The target is a bacterial damage-inducible protein.

Target sequence: MYIIQTTHQFEKDYKRIQKSGQKNMQKIKTIMQRLADAEALEAKHKDHKLISNYTGHRECHIEPDWLLIYKIDGRHIIFVRTGSHSELFC

Starting nanobody, numbered sequentially along the chain: QLQLVESGGGLVQAGGSLRLSCTASGSDYYFGWFRQGPGKEREFVAVIIDRLGLNYYVDSVKGRFTISRDNAKNTLYLQMNSLKSEDTAVYYCAAYDKDLGRWAYWGKGTRVTVSS

Predicted complex (target, then binder):
């Protein structure tokens, strides 16, 4: 079980998506809570390690093109970014 | 300067309820509750992240405790229901500073004693 933290950039990403009105924000909150509880995610969320510029981070899918980037740091889980593939990697 | 002042602690019978209060201000902080039982290390209880509408709790208090905040009054609350003897502790209000990356501000604590 981890204590939740967010970065400033995550909060900006979150607000942008929330203001779009196009996404159910309860979906990302549910996944964040499950990750903080150290629960295994279902296969559809495709949770996996990242490499290159995100070494030490993990990624999972809230939806097929709605990603959540996070890392575990001691007793903390840090939510780093959220958004589409193009928003996060382009 | 951020100042955190807790109140509302006291003696209560098992199964009873208490509500703790903490004066807490600032939009750049997460606010939370920690507790330290006799002979134990301080442990996380609950956090509220206002900007996300996210409340998160340690497993031992889920369904019994509710964290909330009244921004108009700059007050953080912990509603504690169905209290158990293992909830006996000094309860601390705390603020997480995202720029420092740690729980940087702490109140002096308020004592909760649950008698069986």
């Amino acid at each position: 079980m981890y204590i939740i933290q967010t970065t400033h950039q995550f909060e900006k990403d979150y607000k942008r998506i929330q203001k779009s009105g196009q996404k159910n924000m309860q979906k990302i909150k549910t996944i964040m809570q499950r990750l903080a509880d150290a629960e295994a995610l279902e296969a559809k969320h495709k949770d996996h390690k990242l490499i290159s510029n995100y070494t030490g981070h993990r990624e999972c899918h809230i939806e097929p093109d709605w990603l959540l980037i996070y890392k575990i740091d001691g007793r903390h889980i840090i939510f780093v970014r959220t958004g589409s593939h193009s928003e996060l990697f382009c | 300067q951020l100042q955190l002042v807790e109140s509302g602690g006291g003696l209560v019978q098992a199964g009873g309820s208490l509500r703790l209060s903490c004066t807490a201000s600032g939009s750049d902080y997460y606010f939370g509750w920690f507790r330290q039982g006799p002979g134990k290390e301080r442990e996380f209880v609950a956090v509220i992240i206002d900007r996300l509408g996210l409340n998160y709790y340690v497993d031992s208090v889920k369904g019994r405790f509710t964290i909330s905040r009244d921004n108009a009054k700059n007050t953080l609350y912990l509603q504690m229901n169905s209290l158990k003897s293992e909830d006996t502790a000094v309860y601390y209000c705390a603020a997480y500073d995202k720029d420092l990356g740690r729980w940087a501000y702490w109140g002096k604590g308020t004592r909760v004693t649950v008698s069986s």

All structures and binding changes here are computed predictions, not measurements.

## Mutant 1: R51→E

R51→E reduces predicted target engagement relative to the starting design, which remains the template, the best design so far. Binder R51 forms a salt bridge with target E11, whereas the mutant cannot be placed reliably on the target. Putting one acid opposite another probably turns attraction into repulsion.

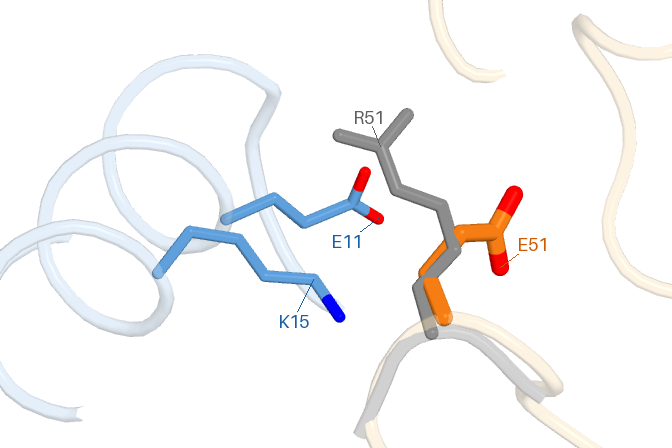
R51→E near target E11 and K15, with the old side chain gray, the new one orange and target residues blue. The close-ups each come from a single predicted structure, whose polar contacts are dashed; the text goes by what most predictions agree on, which may be fewer bonds.

## Mutant 2: L52→K and W103→M

With L52→K and W103→M, predicted affinity falls below the template's. Binder L52 rests against target Y14 and hydrogen-bonds to it through its own backbone, while W103 grazes target I3 and H76. The mutant has no dependable binding mode. Lysine may suit the aromatic surface poorly, but neither mutation is tested alone.

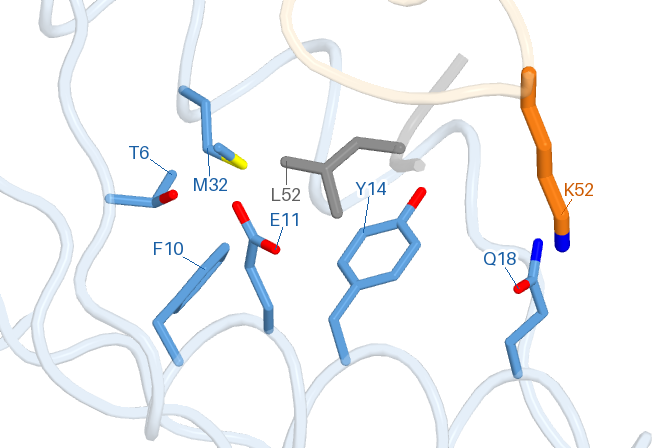
L52→K, overlaid on the template's pose, near target F10, E11 and Y14.

## Mutant 3: G53→D and K98→I

G53→D with K98→I is predicted to favor binding, and both enter the template. Where glycine hardly reaches target K29, D53 makes a salt bridge and a backbone hydrogen bond. I98 gives up lysine's salt bridge to target E11 but lies against T7 as well as H8. Either gain could outweigh the losses elsewhere: binder L54's packing on target I4 and binder Y96's hydrogen bond to target Q5.

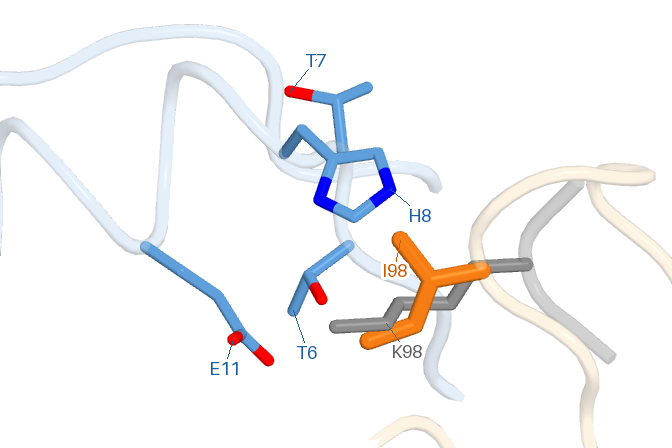
K98→I beside target T6, T7, H8 and E11.

## Mutant 4: Y30→R

Y30→R improves modelled engagement and is carried forward. In the template, Y30 only brushes target T6 and E11. Arginine packs against and hydrogen-bonds to target Q5 and T6, and pairs its charge with E11. Binder Y96 and W103 also gain contacts with target H76, although hydrogen bonds to target Y14 and H8 disappear. The benefit could come from these shifts or from removing tyrosine, as well as from arginine's own bonds.

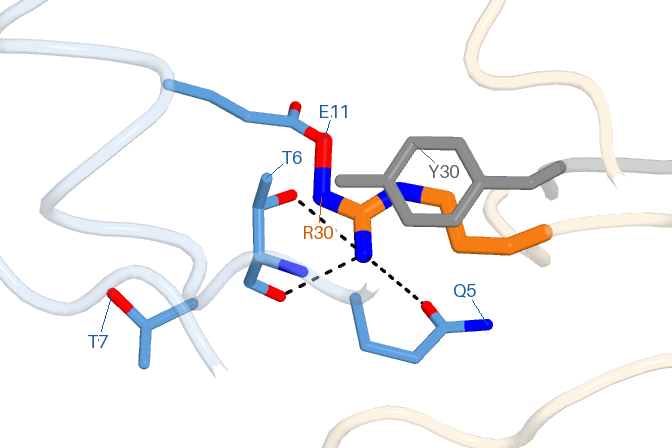
Y30→R beside target Q5, T6, T7 and E11.

## Mutant 5: Y96→F

Y96→F lowers computed affinity and is dropped. Both rings sit against target Q5 and H76, so the local contacts do not explain why the hydroxyl matters. Farther away, binder D53 loses its backbone hydrogen bond to target K29, and binder Y56 its packing on target M1.

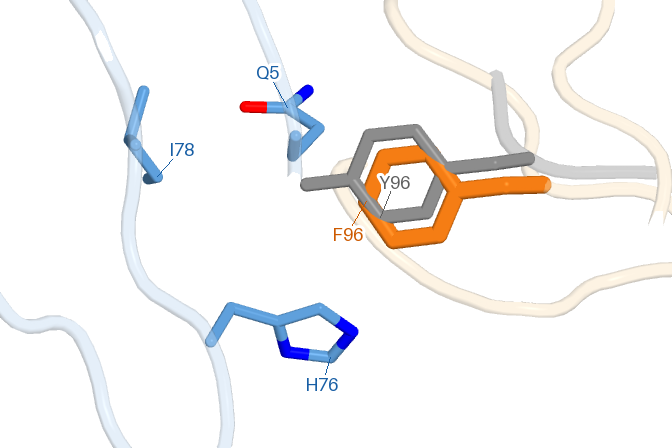
Y96→F beside target Q5, H76 and I78.

## Mutant 6: R30→V and R51→N

Together, R30→V and R51→N strongly disfavor predicted binding, and the template stands. Both arginines form salt bridges with target E11, and without them no convincing complex emerges. Leaving that acid without either positive partner is a plausible cause.

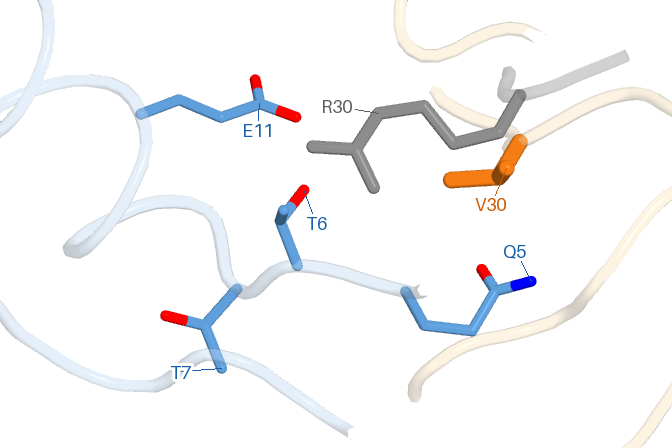
R30→V near target Q5, T6, T7 and E11.

## Mutant 7: Y56→H and G101→L

Predicted engagement improves with Y56→H and G101→L, which both join the template. Histidine keeps tyrosine's packing on target M1, I4 and A36 and its hydrogen bond to D37. It adds Q33 while giving up packing on D37 and the bond to A36's backbone. Binder V47 now meets target I3, and binder L54 reaches target M32. Position 101 makes no lasting contact either way, which points toward the smaller ring at 56 without isolating it.

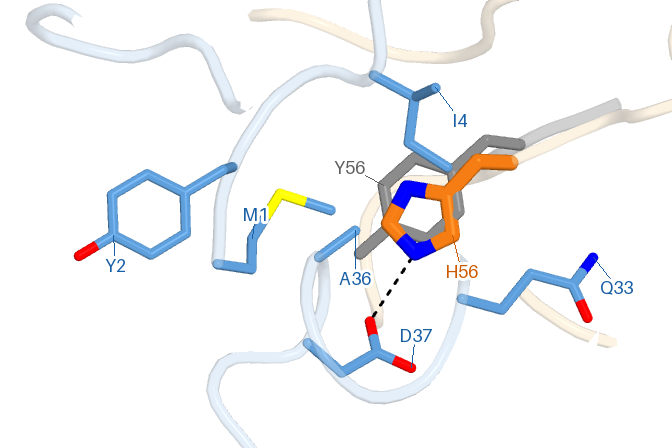
Y56→H among target M1, I4, Q33, A36 and D37.

## Mutant 8: I49→P and I98→L

Expected affinity drops far below the template's with I49→P and I98→L. Binder I49 lightly touches target I4, Q5, T6 and E11, and binder I98 leans on target H8. The mutant's placement is uncertain. Proline restricts the backbone and may distort the stretch leading to binder R51, though the leucine could also contribute.

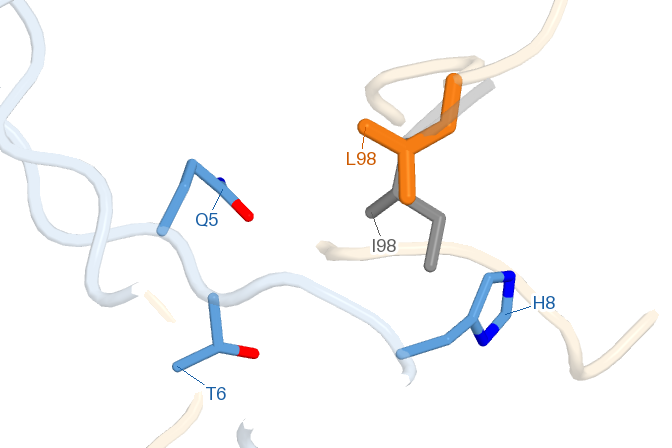
I98→L, overlaid on the template's pose, near target Q5, T6 and H8.

## Mutant 9: R30→V

R30→V alone has a roughly neutral influence on predicted binding, so the template keeps R30. Valine loses the bonds to target T6 and E11 and just grazes Q5. Meanwhile, binder D53 gains a salt bridge to target K29, and W103 replaces V47 against target I3. Arginine thus seems dispensable here, suggesting that mutant 6 suffers from losing R51, or both arginines at once.

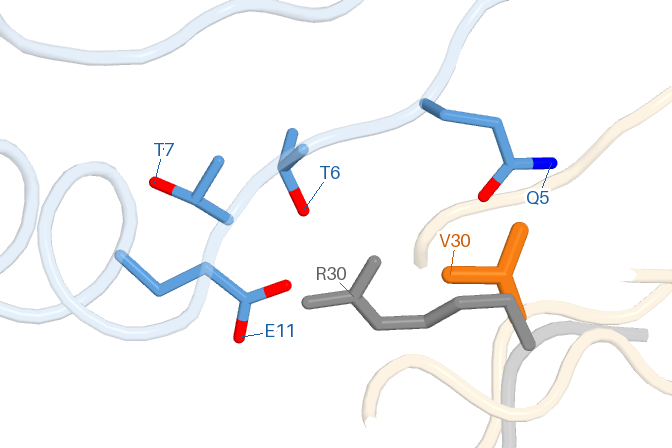
R30→V beside target Q5, T6, T7 and E11.

## Mutant 10: L52→P

L52→P sharply reduces modelled engagement and is discarded. Leucine nestles against F10, E11 and Y14 on a target helix, while the proline mutant finds no reliable position. Lost hydrophobic contact, a constrained loop or both could be responsible.

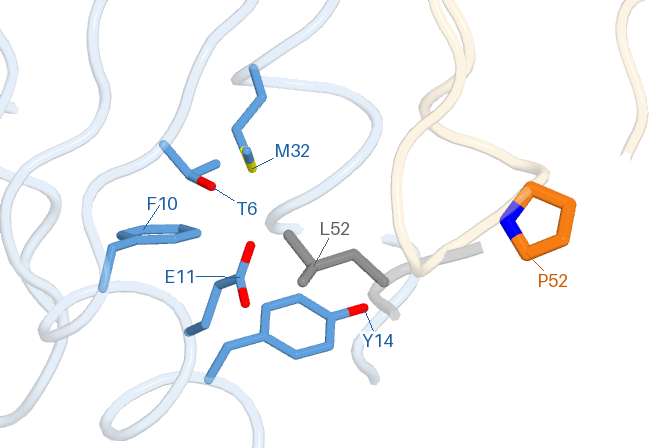
L52→P, overlaid on the template's pose, near target F10, E11 and Y14.

## Mutant 11: I49→N and D53→Y

With I49→N and D53→Y, predicted affinity is much lower than the template's. N49 gains hydrogen bonds to target T6 and E11, but binder R30 loses its hold on target Q5 and T6. Y53 lacks aspartate's backbone bond to target K29 and scarcely reaches it. New hydrogen bonds need not mean a better design, perhaps because polar groups must shed water to form them.

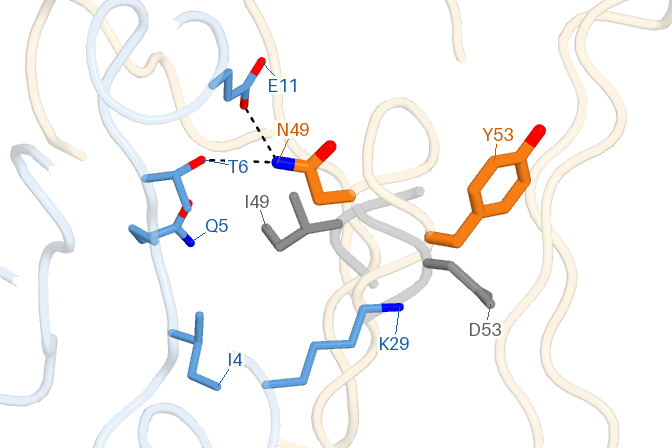
I49→N and D53→Y with target I4, Q5, T6, E11 and K29.

## Mutant 12: H56→Y and Y96→P

H56→Y with Y96→P is computed to disfavor binding heavily, and neither is kept. Y56 recovers its earlier contacts, while binder V47 and L54 lose their packing on target I3 and M32, respectively. P96 retains only a faint touch on target Q5, where tyrosine covers Q5 and H76. Since earlier templates accommodate Y56, proline may account for much of the drop.

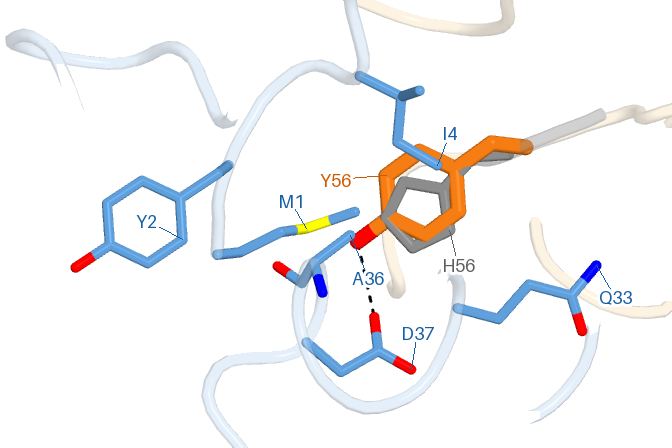
H56→Y among target M1, I4, Q33, A36 and D37.

## Mutant 13: D99→T

D99→T leaves predicted engagement comparable to the template's and is not adopted. Neither residue holds a persistent contact with the target in this setting, which fits the lack of effect.

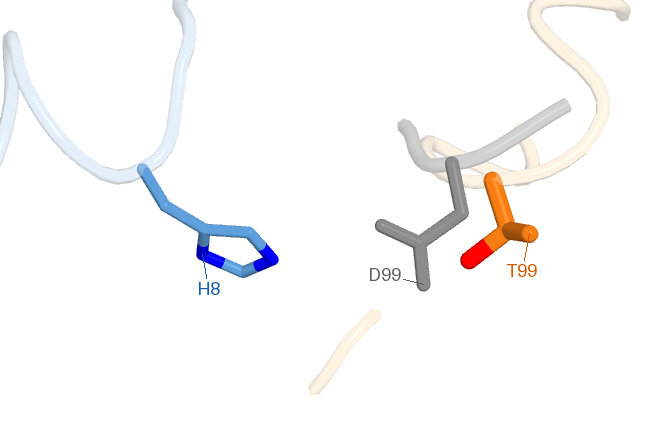
D99→T near target H8.

## Mutant 14: Y96→S

With Y96→S, modelled affinity about matches that of the template, which keeps Y96. Serine trades ring packing on target Q5 and H76 for a hydrogen bond to Q5. Binder L101 settles against target Q5 and I78, and binder I49 against target I4, possibly compensating for the missing ring.

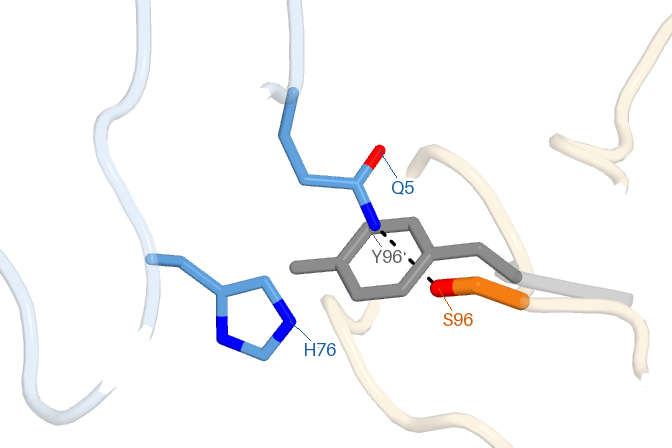
Y96→S beside target Q5 and H76.

## Mutant 15: R30→K and D53→Y

R30→K with D53→Y disfavors predicted binding and is set aside. Lysine preserves the contact with target Q5 and the salt bridge to E11, but not the hydrogen bonds to T6. Y53 keeps the backbone bond to target K29. Because valine is tolerated at 30 without those T6 bonds, the likelier cause is swapping a small acid for a bulky ring beside target K29.

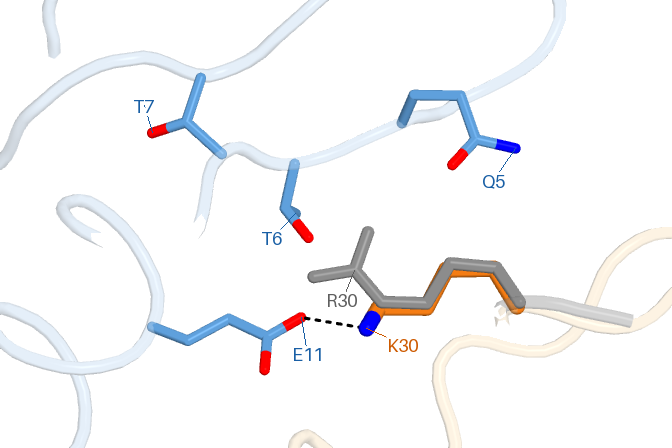
R30→K beside target Q5, T6, T7 and E11.

## Mutant 16: H56→Y and W103→F

H56→Y and W103→F greatly reduce computed engagement relative to the template. There, H56 hydrogen-bonds to target D37 and W103 to target H76; the mutant yields no trustworthy arrangement. Phenylalanine lacks tryptophan's hydrogen-bond donor and some of its surface, which may compound the return to tyrosine at 56.

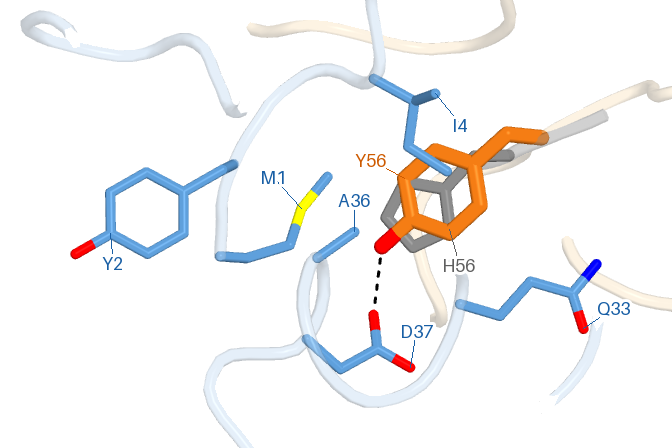
H56→Y near target M1, I4, Q33, A36 and D37.

## Mutant 17: D53→E and Y96→T

Predicted affinity stays about level with D53→E and Y96→T, so the template is unchanged. E53 retains the negative charge and the backbone bond to target K29. T96 only skims target Q5, but as with serine, binder L101 and I49 gain packing that may make up for it.

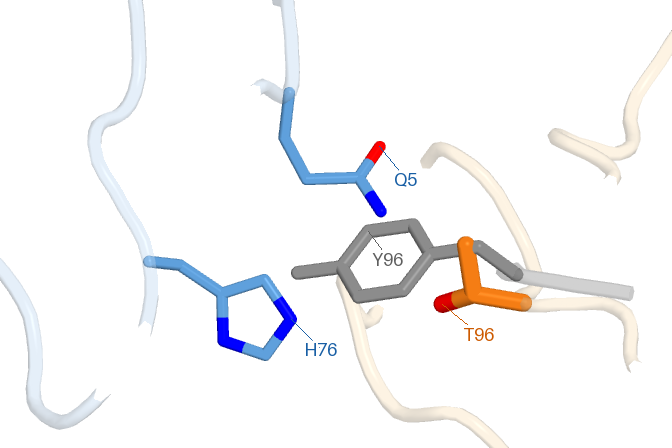
Y96→T beside target Q5 and H76.

## Mutant 18: R30→V and L54→F

R30→V with L54→F is predicted to favor binding, and both are kept. F54 occupies leucine's site among target I4, K29, M32 and Q33, while V30 gives up arginine's polar bonds. Binder L52 regains its backbone bond to target Y14 and trades packing on F10 for K15. Binder D53 forms a salt bridge with target K29, while binder F44 and V47 leave target I3. Since R30→V alone is neutral on the same template, the gain probably depends on phenylalanine, which may fill the site more fully.

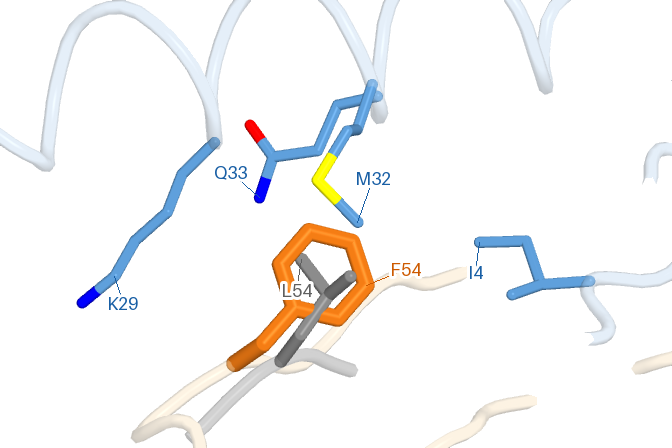
L54→F among target I4, K29, M32 and Q33.

## What the predictions favor

Mutant 18 is the best design overall, with a confidently modelled interface and far better predicted binding than the start. It carries Y30→V, G53→D, L54→F, Y56→H, K98→I and G101→L.

Final sequence: QLQLVESGGGLVQAGGSLRLSCTASGSDYVFGWFRQGPGKEREFVAVIIDRLDFNHYVDSVKGRFTISRDNAKNTLYLQMNSLKSEDTAVYYCAAYDIDLLRWAYWGKGTRVTVSS

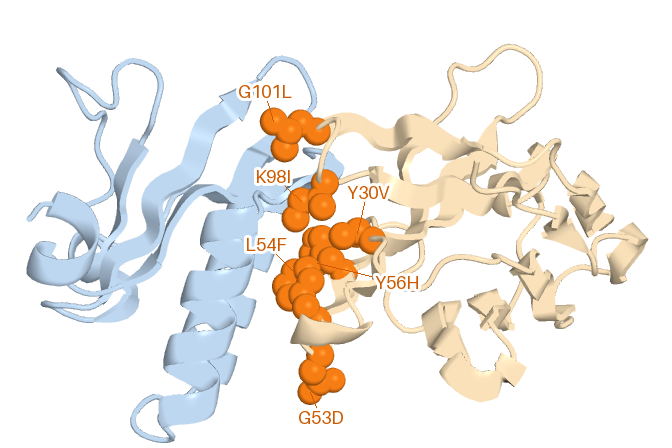
The final complex, with the target pale blue, the binder pale orange and side chains that differ from the start as orange spheres.

The predictions favor an interface centered on binder residues 51 to 56: a positive charge at 51 for target E11, leucine at 52 against target Y14, an acid at 53 beside target K29, and a large hydrophobic ring at 54 against target I4 and M32. Histidine at 56 faces target D37. Outside that stretch, binder I98 covers target T6 to H8, and binder W103 lies along the target strand from I3 to Q5. Support for the choices at 53, 56, 98 and 103 comes only from paired mutations.

Binder position 30 accepts arginine or valine. Position 96 accepts tyrosine, serine or, alongside E53, threonine, suggesting a preference for a hydroxyl. The predictions argue against an acid at 51, proline at 52 and phenylalanine at 96. Less directly, they also disfavor proline at 49 or 96, lysine at 52, tyrosine at 53 and replacing W103.